Student: The target is the Mycobacterium secretion protein EspD: MGFEELPGDELIRWLRGWLGDVAGKVPIEAPAEAGQLTVSVSGELERVQLTDLAMTLTPEQLGQAIERAYVQAYQAALLDVEKILDRIVQDVESNANLVARIKQIRAQYTDLAGLKAILKRRQQHAHAESGWEEPPEWDPARDPLRRGI

The starting minibinder is: MSEEEKIERELRLIRLFGEFAWNAARLARAEGRPPSSVSDERGMSFDDALAEYRRLARKVRETDDPEAIAEIEREFRRLNEAQRERLRRRRR

Folding the sequences together gives this model.
């Protein structure tokens, strides 16, 4: 079904309903799966489920894994928004008023490219300021270099 | 407030919720329950904490008031301390 076949107000109502339901759902990995979470296109953390593996992590490790999963889920949701809005705009491109309304709706959500740029700068800043220390080696059997030798 | 500052605030709240999630997982293990099903007699479950996080995070998105944002972060720190205290009492 093509979007150009809908009356403009009906299309906008459908789009707003769809945007209210779309979400990103990804595993929380550290590196094995410690849980799963869901993020809406507005950036709301909607659902979190943890497995027993989460209890093998330190608070810092689980927090970092949840943060990474949150970012991945949010990006996935925003990608879906970009895909559907691009298709709709292509389908109704001859209707300038409707295209303008869709662009106004798009502006209500975080831009995916902008989010990625912010996260990249955050990662670079964190590396520059980190006082990171390597944990003590306590189990030689876990050393990847020994496995290959 | 810039878009970058809003994202940074959200990520800080996510990290505080992550600490709560870790405490809840350890408490669930001590009680022989799934990690996400923890609740206590004082009325704060994992689901209640997630609902409270969502309410507070929406407030953060809607305000530029630094004091209101700081109060939200303090509330999450109080939630985390209460969970740590529950864990300490369970070790008896």
């Amino acid at each position: 079904m093509g979007f150009e076949e809908l009356p403009g107000d009906e299309l906008i109502r459908w789009l707003r309903g769809w945007l209210g339901d779309v979400a990103g759902k990804v595993p929380i990995e550290a590196p094995a799966e410690a849980g799963q979470l869901t993020v809406s296109v507005s950036g709301e953390l909607e659902r979190v489920q943890l497995t027993d593996l989460a209890m093998t992590l330190t608070p810092e490790q689980l927090g970092q894994a949840i943060e990474r999963a949150y970012v991945q889920a949010y990006q996935a949701a925003l990608l879906d928004v970009e895909k559907i809005l691009d298709r709709i705009v292509q389908d109704v491109e001859s209707n300038a008023n409707l295209v303008a309304r869709i662009k106004q709706i798009r502006a209500q959500y975080t831009d995916l490219a902008g989010l990625k740029a912010i996260l990249k700068r955050r990662q670079q800043h964190a590396h520059a300021e980190s006082g990171w220390e390597e944990p003590p080696e306590w189990d030689p059997a876990r050393d990847p270099l020994r496995r290959g030798i | 407030m810039s878009e970058e500052e809003k994202i940074e605030r959200e990520l800080r709240l996510i990290r505080l919720f992550g600490e709560f999630a870790w405490n809840a997982a350890r408490l669930a293990r001590a009680e022989g329950r799934p990690p996400s099903s923890v609740s206590d007699e004082r009325g704060m479950s994992f689901d209640d904490a997630l609902a409270e996080y969502r309410r507070l995070a929406r407030k953060v998105r809607e305000t530029d008031d630094p004091e209101a944002i700081a109060e939200i972060e303090r509330e999450f720190r109080r939630l985390n301390e209460a969970q740590r205290e529950r864990l300490r009492r369970r070790r008896r």

Tutor: All structures and outcomes here are computed predictions, with no experimental measurement behind them.

Student: What does p.Arg29Lys do? The binder's Arg29, in its first helix, rests against target Met55.

Tutor: Predicted binding is essentially unchanged, so the starting design remains the current lead. Lysine also reaches Met55, suggesting that either long side chain can supply this contact.

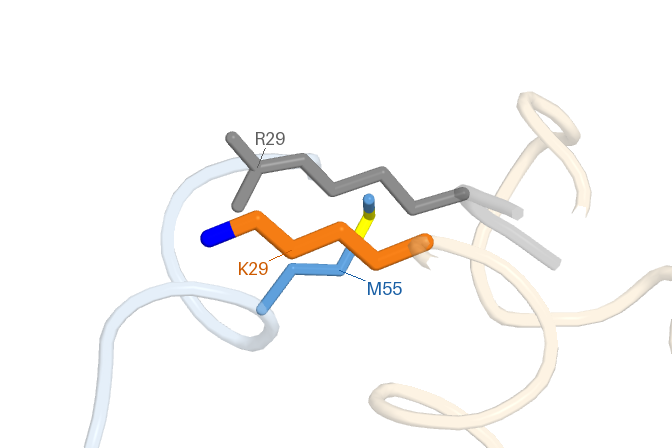
Position 29 in p.Arg29Lys beside target Met55, with the old side chain gray, the new one orange and target residues blue. Dashes in these pictures mark polar contacts in a single prediction; the text counts only contacts that most of the models share.

Student: And p.Arg15Ile? Binder Arg15 lies along target Gly63, Gln64 and Glu67 and forms a salt bridge with Glu67, though it is also near the positive target Arg122.

Tutor: This is predicted to impair binding. Isoleucine only grazes Glu67. Losing arginine's reach and charge pairing probably outweighs any relief from repulsion.

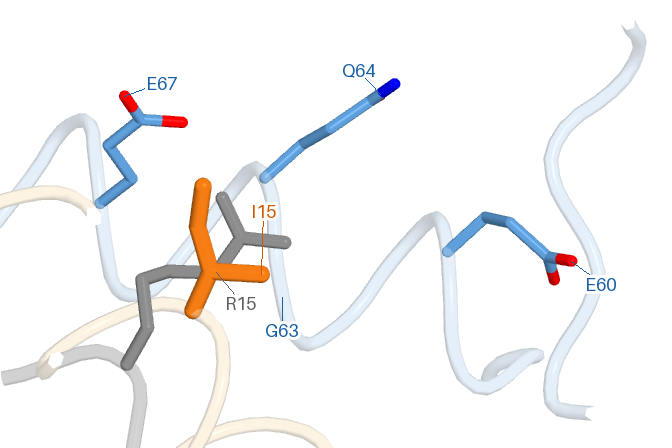
The replacement p.Arg15Ile near target Gly63, Gln64 and Glu67.

Student: In the same helix, Ala25 touches target Met55. What about p.Ala25Gly?

Tutor: The modelled interface improves, and this variant becomes the current lead. Gly25 hardly meets Met55, but binder Arg26 now does, while binder Phe17 gains target Ile66 and binder Leu50 gains target Val48. Glycine usually destabilizes a helix, but removing the methyl group may let the surfaces settle closer.

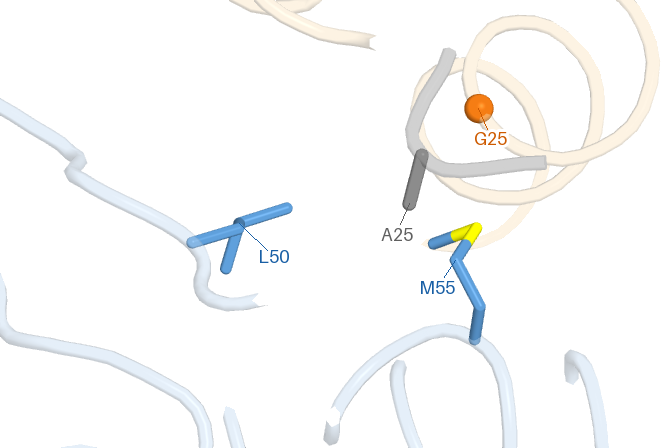
The replacement p.Ala25Gly near target Leu50 and Met55.

Student: How does p.Ser39Val fare? That binder loop serine has no lasting contact with the target.

Tutor: It is expected to be a weaker binder than the current lead. Valine makes no steady contact either, and the newly gained contacts with target Ile66 and Val48 disappear. The effect seems indirect, perhaps through the loop's shape.

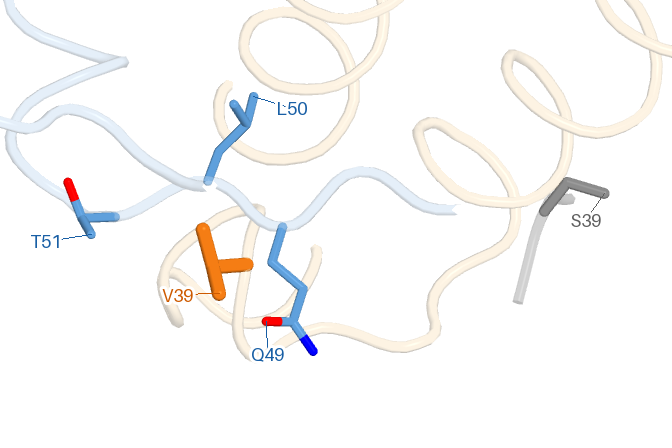
The replacement p.Ser39Val near target Gln49, Leu50 and Thr51, with the old binder laid onto the new pose.

Student: Ile14, in the binder's first helix, nestles against target Ile66, Glu67 and Tyr70. What happens with p.Ile14Thr?

Tutor: The modelled interface deteriorates sharply. Threonine keeps only Tyr70, and binder Arg15, Phe17 and Phe46 each lose a packing contact, although binder Arg61 gains a hydrogen bond to the backbone of target Ser42. Threonine is branched like isoleucine, but probably too small and polar for this largely hydrophobic patch.

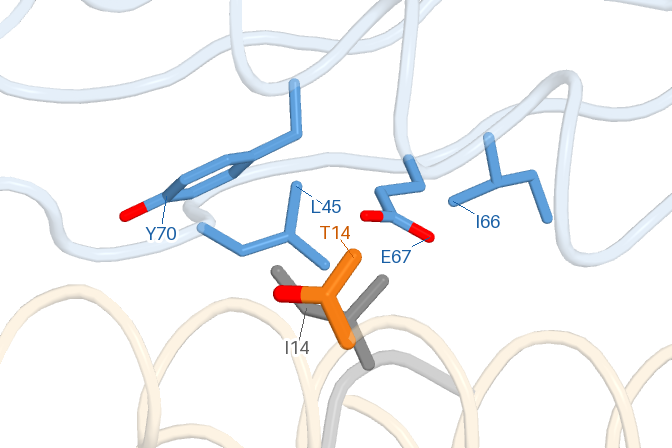
The replacement p.Ile14Thr among target Leu45, Ile66, Glu67 and Tyr70.

Student: What about p.Ser37Leu, at a binder loop position with no stable target contact?

Tutor: That variant is inferior by the score. Leucine finds no steady partner, while binder Phe17 loses target Ile66 and binder Leu50 loses target Val48. A bulky hydrophobic group may disturb the loop without offering anything in return.

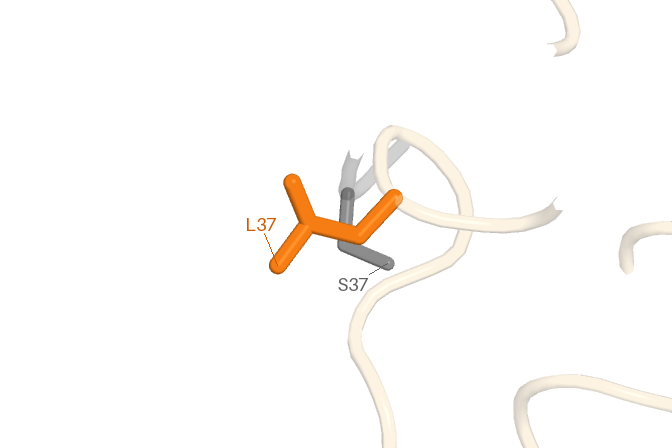
The replacement p.Ser37Leu, with no target residue close enough to be drawn.

Student: Glu41, in the same loop, also has no regular partner on the target. And p.Glu41Phe?

Tutor: It is predicted to bind much more weakly. The ring makes no lasting target contact, and binder Phe17 parts from target Ile66. These contacts alone do not explain so large a drop.

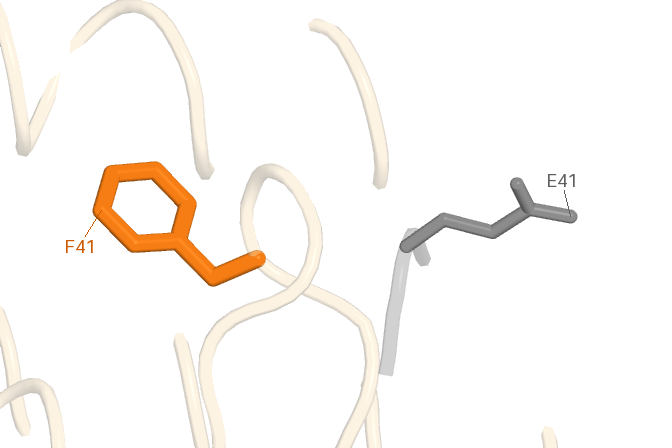
The replacement p.Glu41Phe, with the old binder laid onto the new pose and no target residue close enough to be drawn.

Student: The binder's loop residue Pro35 just brushes target Asp52. What does p.Pro35Leu do?

Tutor: Binding is predicted to be impaired, even though leucine packs against target Leu50. Proline restricts the backbone, and that rigidity may be worth more than the new hydrophobic contact.

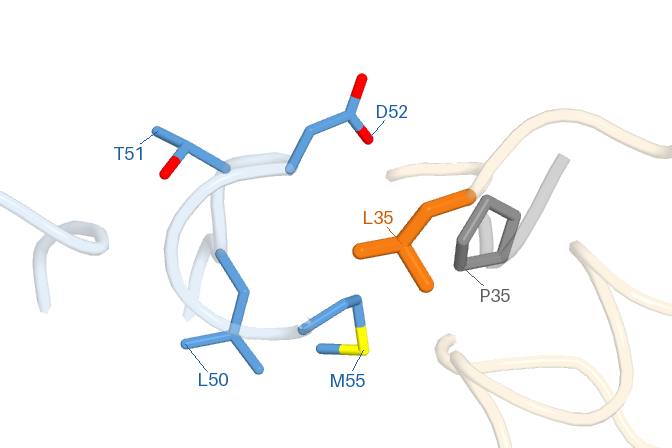
The replacement p.Pro35Leu near target Leu50, Thr51, Asp52 and Met55.

Student: Early in the binder's first helix, Ile7 sits against target Leu115 and Ile118. How about p.Ile7Val?

Tutor: The variant is expected to be a weaker binder. Valine retains both partners, but binder Arg26 loses target Met55. With one carbon fewer, valine probably fills the hydrophobic patch less snugly.

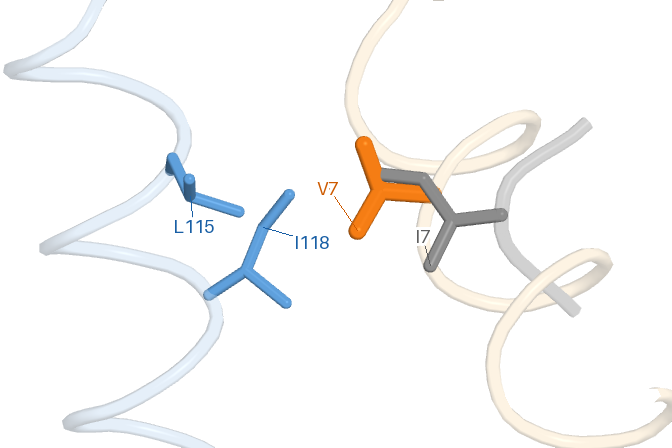
The replacement p.Ile7Val beside target Leu115 and Ile118.

Student: One turn along, binder Leu11 contacts target Glu67, Tyr70 and Arg122. What follows from p.Leu11Asn?

Tutor: It is far inferior by the score, and the binder can no longer be placed reliably, so its new contacts are uncertain. Leucine likely rests on the tyrosine ring and the carbon stems of the charged residues, where a polar amide would be costly to bury.

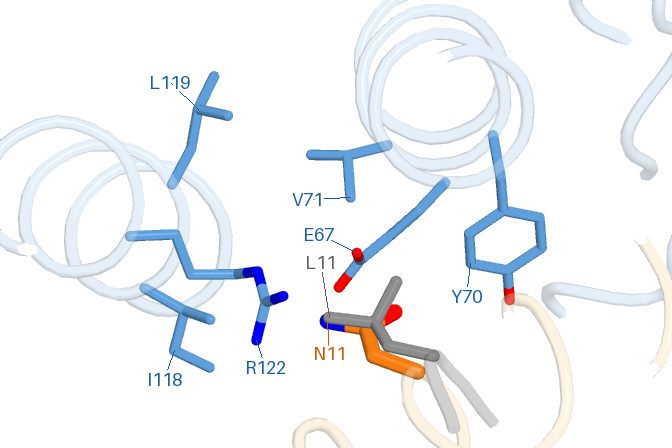
The replacement p.Leu11Asn among target Glu67, Tyr70, Val71, Ile118, Leu119 and Arg122.

Student: In the binder's second helix, Phe46 leans on target Leu50 and Met55. What is the effect of p.Phe46Thr?

Tutor: Predicted binding stays about level, and the current lead is kept. Threonine makes only a glancing contact with target Leu50, so the ring's packing appears to be dispensable here.

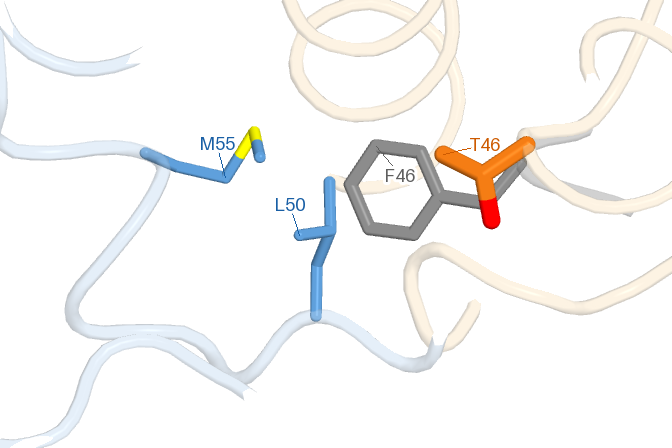
The replacement p.Phe46Thr near target Leu50 and Met55.

Student: Further along that helix, Tyr53 lies against target Leu45. And p.Tyr53Leu?

Tutor: A large loss of binding is predicted. Leucine scarcely reaches Leu45, binder Ile14 and Arg15 stop packing against target Glu67, and binder Phe17 loses target Ile66. The tyrosine may both cover Leu45 and help position the first helix.

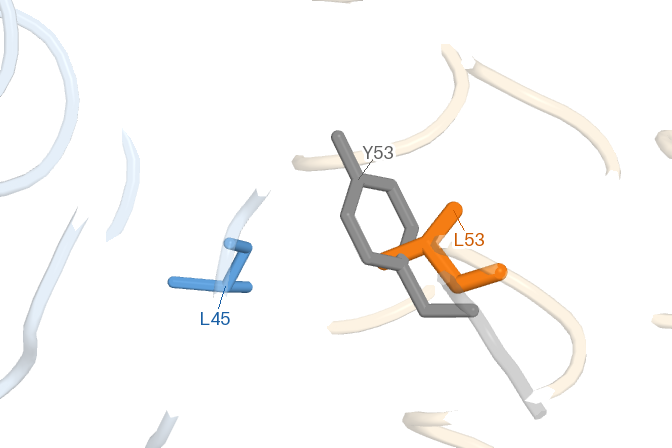
The replacement p.Tyr53Leu beside target Leu45, with the old binder laid onto the new pose.

Student: The binder's own Leu50, also in the second helix, touches target Leu45, Arg47 and Val48. What about p.Leu50Phe?

Tutor: This variant is predicted to bind more tightly and becomes the current lead, retaining Gly25. Phenylalanine keeps all three partners and adds target Glu46, while binder Pro35 settles against target Asp52. Binder Phe17 loses target Leu45, and binder Arg54 loses a hydrogen bond to that residue's backbone. The broad ring probably compensates by covering more of the target's strand.

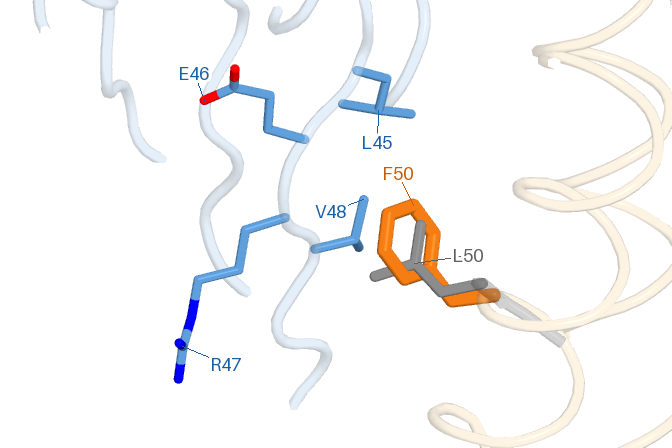
The replacement p.Leu50Phe along target Leu45, Glu46, Arg47 and Val48.

Student: With Phe50 in place, how does p.Ser39Val behave? The binder's serine still has no steady target contact.

Tutor: The modelled interface deteriorates greatly. Valine again finds no partner, binder Ile14 loses target Glu67, and binder Trp22 and Arg26 lose target Met55. Setbacks in both backgrounds suggest that serine supports a loop shape that branched valine does not.

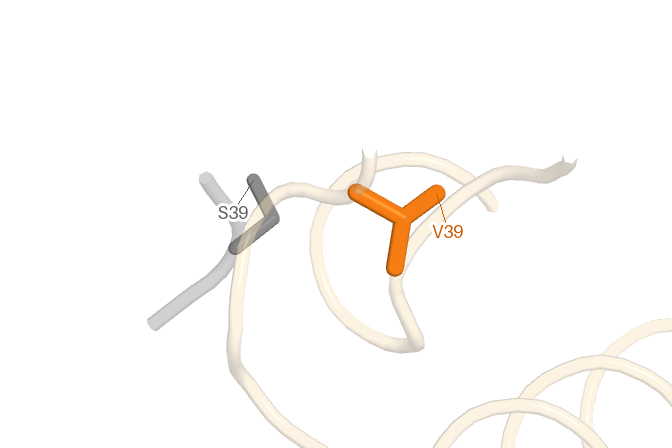
The replacement p.Ser39Val, with the old binder laid onto the new pose and no target residue close enough to be drawn.

Student: And p.Ser37Leu on this lead, where binder Ser37 likewise lacks a lasting contact?

Tutor: The result is expected to be a much weaker binder. Leucine merely skims target Leu50. Binder Phe17 loses target Ile66, binder Phe46 loses target Met55, and binder Arg54 shifts its hydrogen bond from the backbone of target Glu46 to that of Leu45. Again, a disturbed loop is a plausible cause.

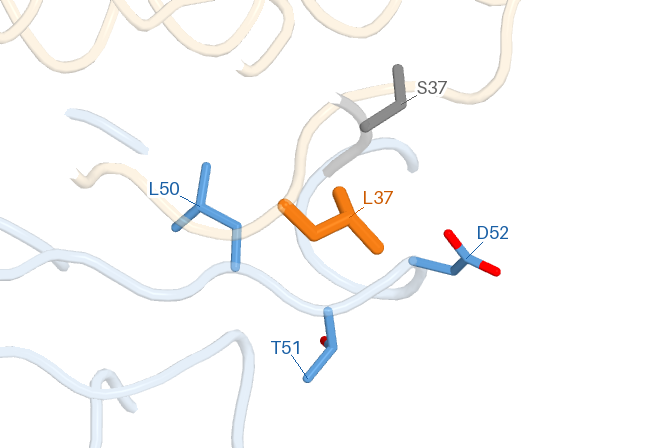
The replacement p.Ser37Leu near target Leu50, Thr51 and Asp52, with the old binder laid onto the new pose.

Student: Pro34, in the binder's loop, has only a faint contact with target Asp52. What does p.Pro34Glu do?

Tutor: Predicted binding hardly moves, so the current lead stands. Glutamate puts a negative charge near Asp52 with no evident penalty, perhaps because water screens the repulsion.

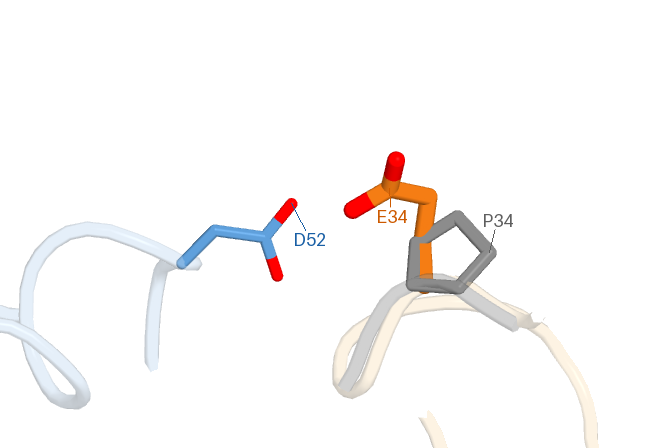
The replacement p.Pro34Glu near target Asp52.

Student: Binder Gly25 is only just in touch with target Met55. What about p.Gly25Met?

Tutor: It is predicted to bind more weakly. Methionine packs against target Leu50 and Met55, binder Arg29 gains a salt bridge with target Asp52, and binder Phe46 trades target Met55 for Val48. However, binder Phe17 loses target Ile66 and binder Pro35 loses Asp52. Since glycine also outperforms alanine, a side chain here may prop the surfaces apart.

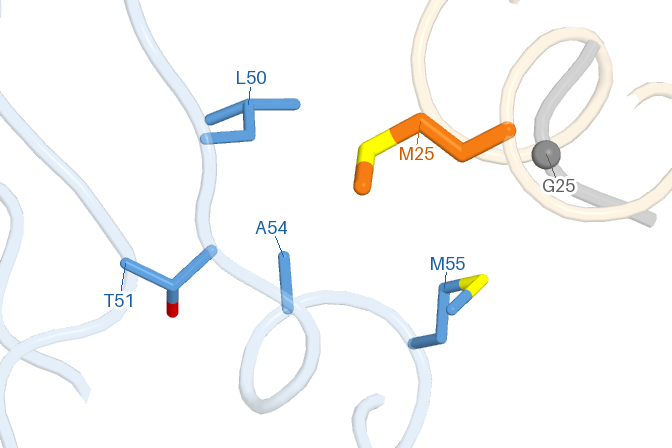
The replacement p.Gly25Met near target Leu50, Thr51, Ala54 and Met55.

Student: Which design comes out best overall?

Tutor: The one carrying p.Ala25Gly and p.Leu50Phe. It is far superior to the start by the score, and its interface is predicted with confidence.

Its sequence is: MSEEEKIERELRLIRLFGEFAWNAGRLARAEGRPPSSVSDERGMSFDDAFAEYRRLARKVRETDDPEAIAEIEREFRRLNEAQRERLRRRRR

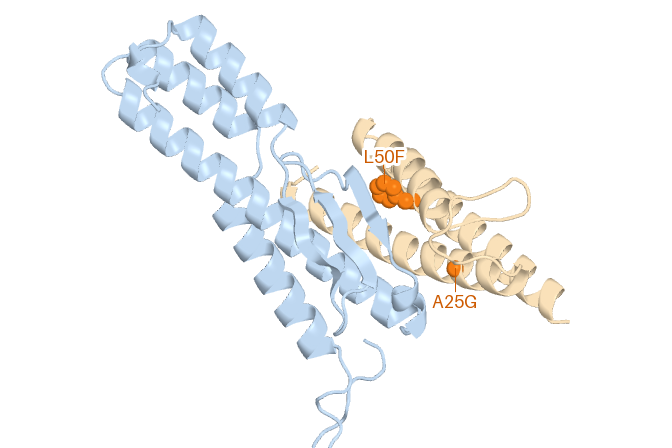
The whole final complex, with the target pale blue, the binder pale orange and side chains that differ from the start as orange spheres.

Student: So what does this target want from a binder?

Tutor: The predictions favor full-sized hydrophobic side chains along the first helix: Ile7 against target Leu115 and Ile118, and Leu11 and Ile14 around target Tyr70. Beside them, they favor long, positive Arg15 paired with target Glu67. On the second helix, they favor aromatic rings, with Phe50 over target residues 45 to 48 and Tyr53 on target Leu45. Near target Met55, glycine does best of the residues tried at binder position 25.

The modelled interface also includes binder Trp22 against target Met55, Thr58, Pro59 and Leu62, and salt bridges from binder Glu4, Glu8 and Arg54 to target Arg121, Arg122 and Glu44, respectively, though no variant tests these positions. Binder positions 29, 34 and 46 each tolerate the replacement tried.

The predictions argue against shrinking the hydrophobic anchors, making positions 11 or 14 polar, or adding bulk at 25. They also favor keeping the binder loop's Pro35, Ser37, Ser39 and Glu41, where hydrophobic replacements are predicted to impair binding even when the original residue has no steady contact with the target.